Design review of a minibinder against a BrnT family toxin

The target is a bacterial BrnT family toxin.

Target sequence: MDYEWDPRKAAHNLSKHGVDFADAVVALEDENALTIEDRDSGELRFKTLGMGPYLKVLYVVHAERGNNRIRIISARRATRREIRQYYQGLDHHG

Starting binder sequence: MSPFRYAAEYLSPEFRERVKSMSRVQLRIAYHLAKTLVRIALREKRDDPRVASWVEEFEELRRRYESASREEQAEIVLQLFALAIRIASA

Structure prediction before any mutation:
């Protein structure tokens, strides 16, 4: 699995949300991550709640590209409600 | 890309105390993060001749975790973070 992103969008995301896209990679690699389709966009995108570095739950928007590539579009810290959703998912998955 | 920029934090006395105070549920979460970091580090170092040895260390820690007390689970989690960092910095 290869990850890619637009460096300018990564810089804007870091400025806006304080989240490095490299940290989003850790959240996307989380075997307990919760992923759903993002129906709010015109292209096929996904929303993932996953555990990021230093035990911070992240909310990551990404698209799947051909050839096993994932494009990271945005990443932010999860809200309190989203953190609860992540932990509730752990109860069902393991 | 460097998900290991938190290496100093993971090795700090503050993080050690945080992990030692975790509940079993919190330790399970930390355990999965530590395993994720080890897997990422091993993938990045896949051509290093030490990979077989690092994999053996990883598997031993995983086996011990299953039957460990909460106190030992905390120590294993800390050793997994340290292992991930050692591999990544090799």

All structures and binding effects described here are computed predictions, not measurements.

Step 1. Val25Arg + Gln26Pro + Ala30Met alters the binder's third helix, where Ala30 rests against target Leu55 and the other two residues make no lasting contact. The combination is predicted to be deleterious. Arg25 forms a salt bridge with target Asp91 and a hydrogen bond to the backbone of target Tyr87, and Met30 still meets Leu55, but some packing on target Tyr54 and Met51 is lost. Either a helix-straining proline or the bulkier methionine could be responsible. The starting design remains the template, the best design so far.

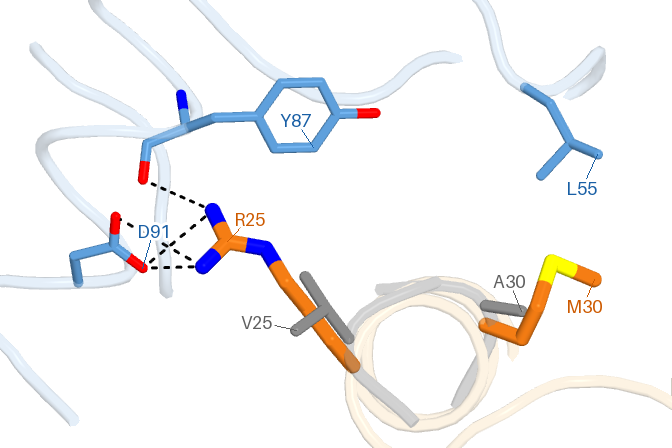
Val25Arg and Ala30Met near target Leu55, Tyr87 and Asp91, with old side chains in gray, new ones in orange and target residues in blue. Dashes in these pictures mark polar contacts in a single prediction; the description keeps to bonds found in a majority of the models.

Step 2. Asp48His changes a binder loop residue that does not engage the target. It is predicted to be neutral and is not kept. His48 makes no contact either, which probably explains the indifference, although binder Ala30 loses its packing on target Leu55.

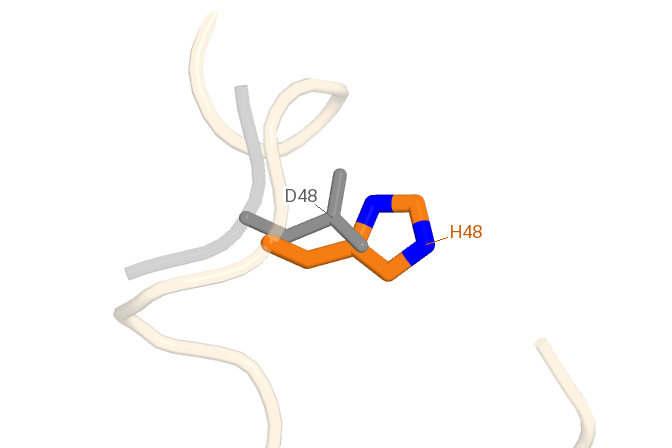
Asp48His, with no target residue near enough to draw.

Step 3. Ala30Met alone enlarges the binder side chain facing target Leu55. Binding is predicted to be far weaker, and no reliable bound arrangement emerges. The site may have little room for a long side chain, though this does not explain why the same methionine is better tolerated in step 1.

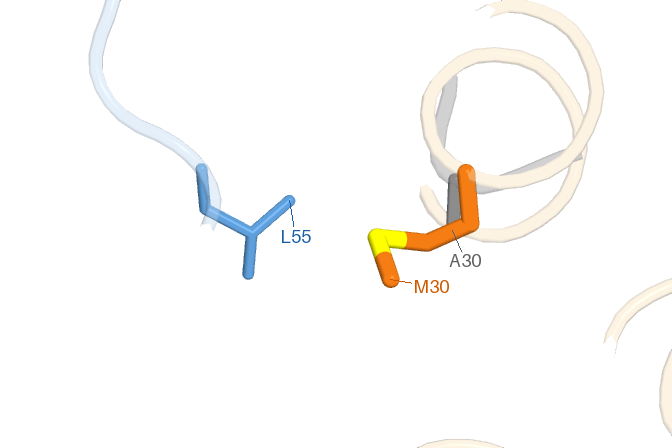
Ala30Met beside target Leu55.

Step 4. His32Lys replaces a third-helix histidine that hydrogen-bonds to target Glu31. The variant is predicted to bind more weakly. Lys32 lies against target Asn32 and hydrogen-bonds to it instead. The added positive charge finds no salt bridge, and the new contact apparently fails to repay the old one.

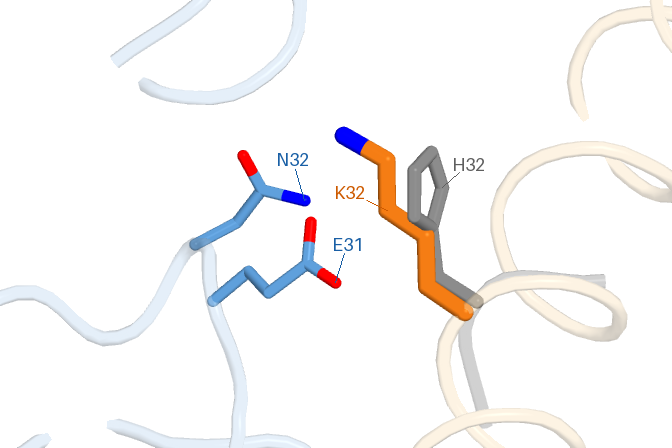
His32Lys with target Glu31 and Asn32.

Step 5. Val25Arg + Ala30Met + His32Asn changes a non-contacting valine and the binder's partners for target Leu55 and Glu31. The set is predicted to be strongly deleterious, and the complex cannot be modelled with confidence. Met30 is the likeliest cause given step 3, so little can be concluded about the other two.

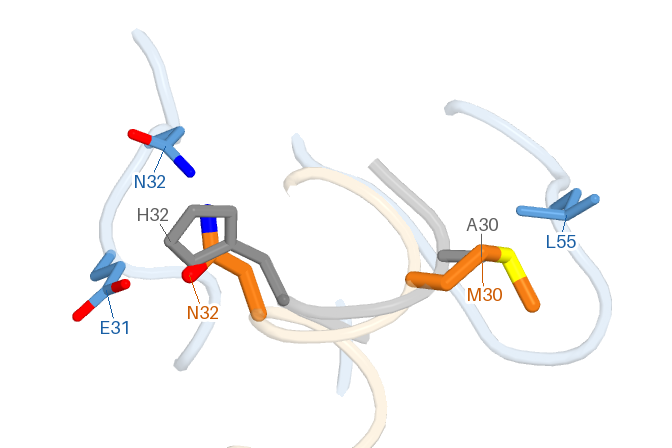
His32Asn and Ala30Met with target Glu31, Asn32 and Leu55.

Step 6. Glu9Gln + Arg28Lys + Leu33Met makes conservative substitutions in the first and third helices. Binder Glu9 leans on target Tyr54, Arg28 hydrogen-bonds to the backbone of target Gly94, and Leu33 covers target Met51 and Leu55. Predicted binding is much weaker. With no trustworthy model of the complex, there are no contacts to show which change matters.

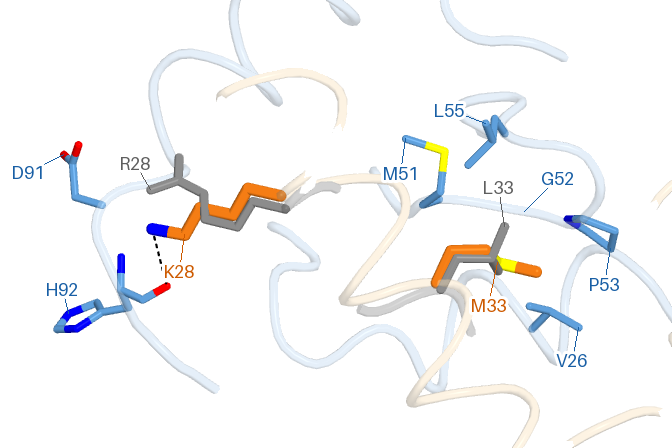
Leu33Met and Arg28Lys near target Val26, Met51, Pro53, Leu55 and Asp91.

Step 7. Phe15His puts a polar ring in the second helix, where phenylalanine touches target Tyr54. This is predicted to be deleterious. His15 holds no contact, and binder Leu33 loses target Met51, although binder Tyr10 picks up target Leu55. The hydrophobic ring may help position its neighbours.

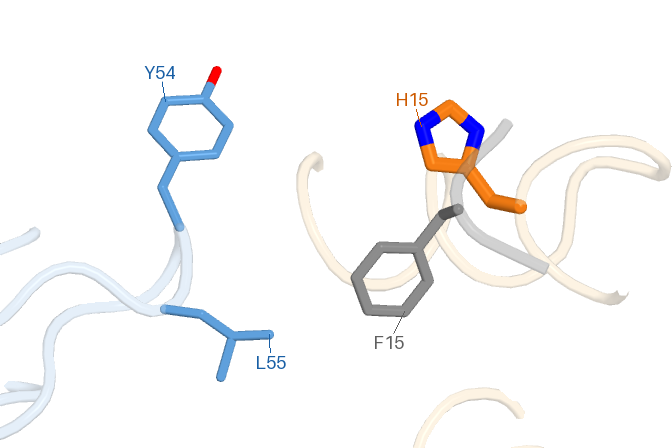
Phe15His with target Tyr54 and Leu55.

Step 8. Tyr10Val + Arg18Phe + Ile29Trp spans the first three helices. Binder Tyr10 contacts target Tyr54 and hydrogen-bonds to its backbone, Arg18 grazes target Tyr54 and Leu55, and Ile29 sits on target Met51, Tyr87 and Leu90. The design is predicted to bind more weakly. Trp29 keeps the same partners, but Val10 only brushes Tyr54 and Phe18 is disengaged. New contacts elsewhere, including binder Met22 on target Leu55, seem not to compensate. Lost reach at position 10 and crowding at 29 are both plausible causes.

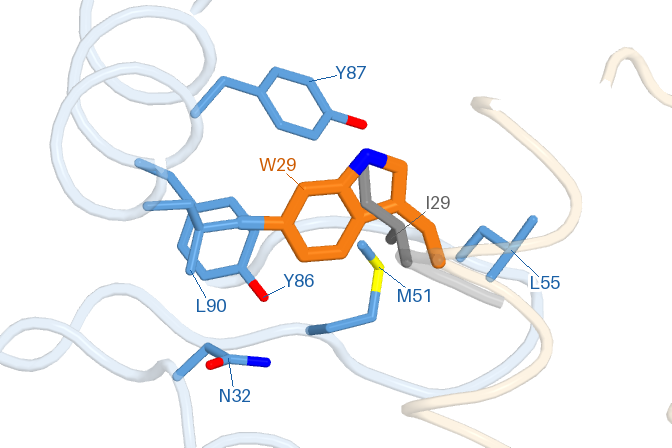
Ile29Trp among target Met51, Leu55, Tyr87 and Leu90.

Step 9. Leu11Ser places a small polar residue at a first-helix position with no stable target contact. It is predicted to be beneficial, and this design becomes the template. Ser11 also stays off the target, but the interface shifts: binder Tyr6 gains target Val26, binder Arg18 settles on target Leu55, and binder Tyr10 moves its hydrogen bond to the backbone of target Pro53. Binder Tyr10 and Phe15 stop packing against target Tyr54. The benefit therefore looks indirect, perhaps a reseating of the first two helices.

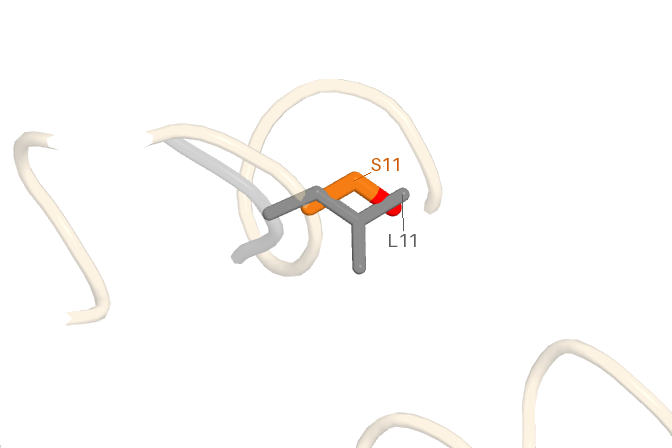
Leu11Ser, with no target residue within drawing range.

Step 10. Tyr6Asn shortens a first-helix residue that hydrogen-bonds to target Asp23 and nestles among target Asp23, Val26, Pro53 and Tyr54. The substitution is predicted to be strongly deleterious. Asn6 makes only a backbone hydrogen bond to Tyr54, and binder Arg39 loses its salt bridge to target Glu31. Tyrosine probably anchors this region by combining a broad ring with a hydroxyl group.

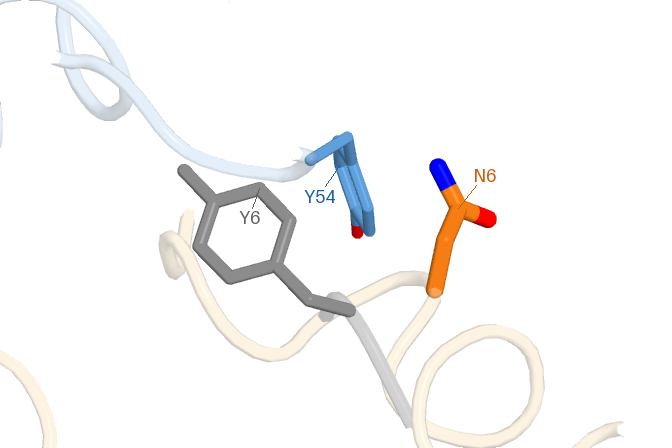
Tyr6Asn near target Tyr54, with the old binder superimposed on the new pose.

Step 11. Tyr10Arg + Arg18Leu + Leu33Tyr replaces the binder's hydrogen-bond donor to target Pro53, an arginine on target Leu55, and a leucine spanning target Met51, Gly52, Pro53 and Leu55. Weaker binding is predicted. Arg10 scarcely reaches Pro53, Leu18 makes no lasting contact, and Tyr33 trades target Leu55 for Val26. Uncovering Leu55 and losing the hydrogen bond may both contribute.

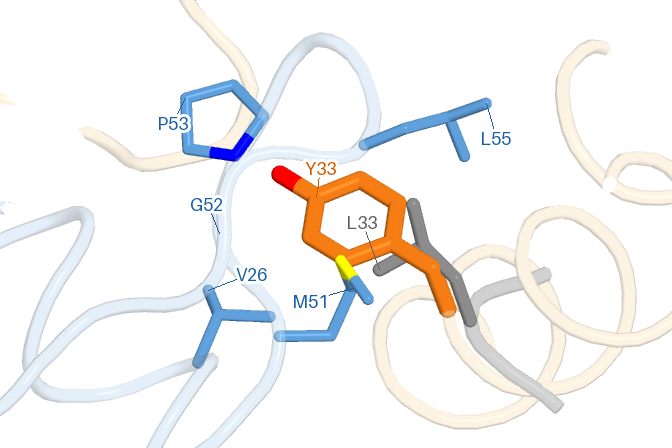
Leu33Tyr with target Val26, Met51, Gly52, Pro53 and Leu55.

Step 12. Arg5Lys exchanges a first-helix residue that forms salt bridges with target Asp20 and Asp23. The effect is predicted to be neutral, and the template keeps arginine. Lys5 makes the same bridges, suggesting that positive charge matters more here than shape.

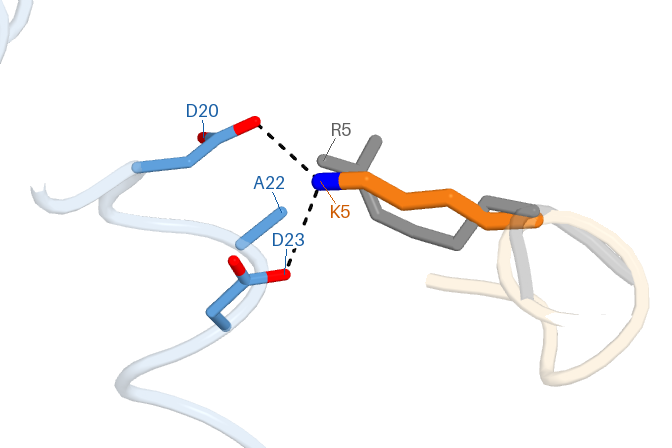
Arg5Lys with target Asp20, Ala22 and Asp23.

Step 13. Tyr6Arg puts a long, charged side chain where the binder's tyrosine meets target Asp23, Val26, Pro53 and Tyr54. It is predicted to be deleterious. Arg6 lies along Tyr54 and makes a backbone hydrogen bond to it, but does not pair with Asp23. That remaining packing may explain why arginine costs less than asparagine.

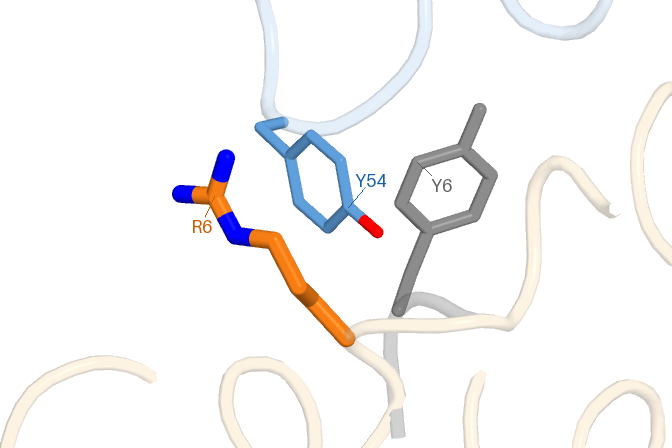
Tyr6Arg near target Tyr54, with the old binder overlaid on the new pose.

Step 14. Val25Arg + Tyr31Phe + His32Asn changes the third helix. In the template, Val25 and Tyr31 have no regular target partner, while His32 hydrogen-bonds to the backbone of target Gly94. The variant is predicted to bind more tightly and becomes the template. Arg25 forms a salt bridge with target Asp91, Phe31 stays out of contact, and binder Asn32 only skims target Asn32 and Leu90. The charge pair is a plausible source of the gain, but no variant isolates it. The result also supports Met30 as the liability in step 5.

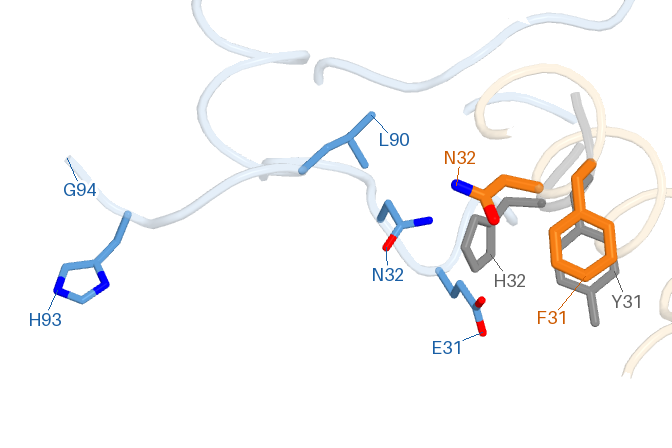
His32Asn and Tyr31Phe near target Glu31, Asn32, Leu90 and Gly94.

Step 15. Ile40Arg adds charge to the third helix where isoleucine rests on target Val26 and Glu29. Binding is predicted to weaken. Arg40 keeps Glu29 and adds a salt bridge to it, but gives up Val26, while binder Met1 leaves target Val25. Hydrophobic packing here appears to be worth more than another charge pair.

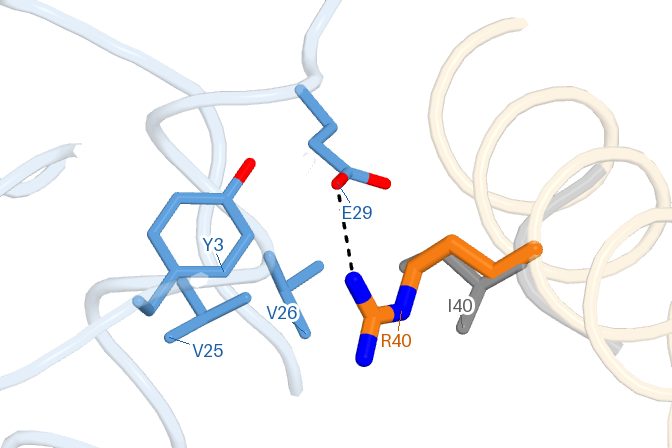
Ile40Arg with target Tyr3, Val25, Val26 and Glu29.

Step 16. Pro3Ile + Arg25Leu + Ala30Glu replaces a first-helix proline that now makes no steady contact, the arginine paired with target Asp91, and an alanine that lightly touches target Leu55. The combination is predicted to be strongly deleterious. Ile3 and Leu25 do not engage the target, and Glu30 presses on Leu55. Binder Ile29 loses target Met51, and binder Leu33 loses target Gly52. The missing salt bridge and a larger, charged group against a hydrophobic residue are both likely costs.

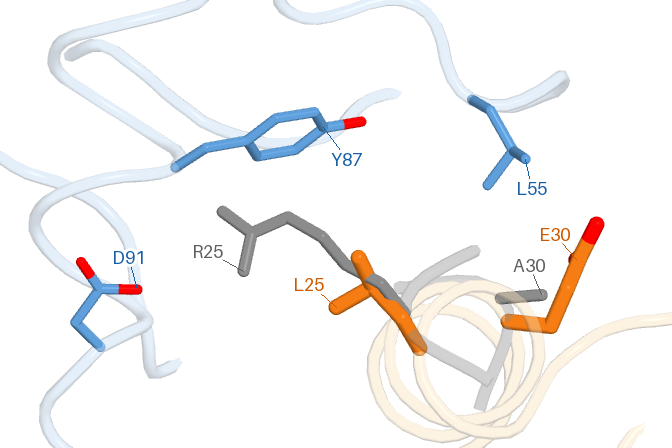
Ala30Glu and Arg25Leu with target Leu55, Tyr87 and Asp91.

The best design is the template from step 14, carrying Leu11Ser + Val25Arg + Tyr31Phe + His32Asn. It is predicted to bind far more tightly than the starting design, with a confidently modelled interface.

Final binder sequence: MSPFRYAAEYSSPEFRERVKSMSRRQLRIAFNLAKTLVRIALREKRDDPRVASWVEEFEELRRRYESASREEQAEIVLQLFALAIRIASA

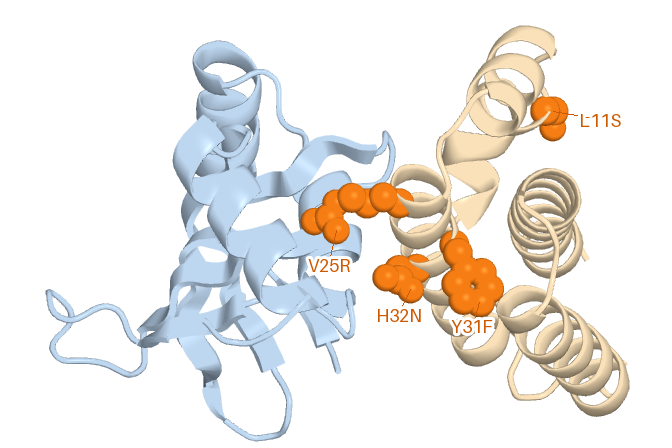
The final complex, with the target in pale blue, the binder in pale orange and the side chains that differ from the start as orange spheres.

The predictions favor a binder that covers the target's hydrophobic surface with closely fitting side chains. Binder Tyr6 is the best-supported anchor, with its ring on target Val26, Pro53 and Tyr54 and a hydrogen bond to target Asp23. Aliphatic binder residues cover the rest: Ile29 on target Met51, Tyr87 and Leu90, Leu33 on the target stretch from Met51 to Leu55, and Leu37 and Ile40 on target Val26. Binder Tyr10 and Arg18 support this patch at target Pro53 and Leu55.

Around it, the models favor positive charges facing the target's acids: arginine or lysine at binder position 5 for target Asp20 and Asp23, and Arg25 for target Asp91. Binder Lys35 and Arg39 pair with target Glu31, and Arg43 with target Glu29, though these positions are untested. Serine is favored over leucine at binder position 11 despite making no contact. The predictions argue against enlarging binder Ala30, replacing Tyr6 or Phe15 with more polar residues, placing lysine at position 32, or trading the packing of Ile40 for a salt bridge.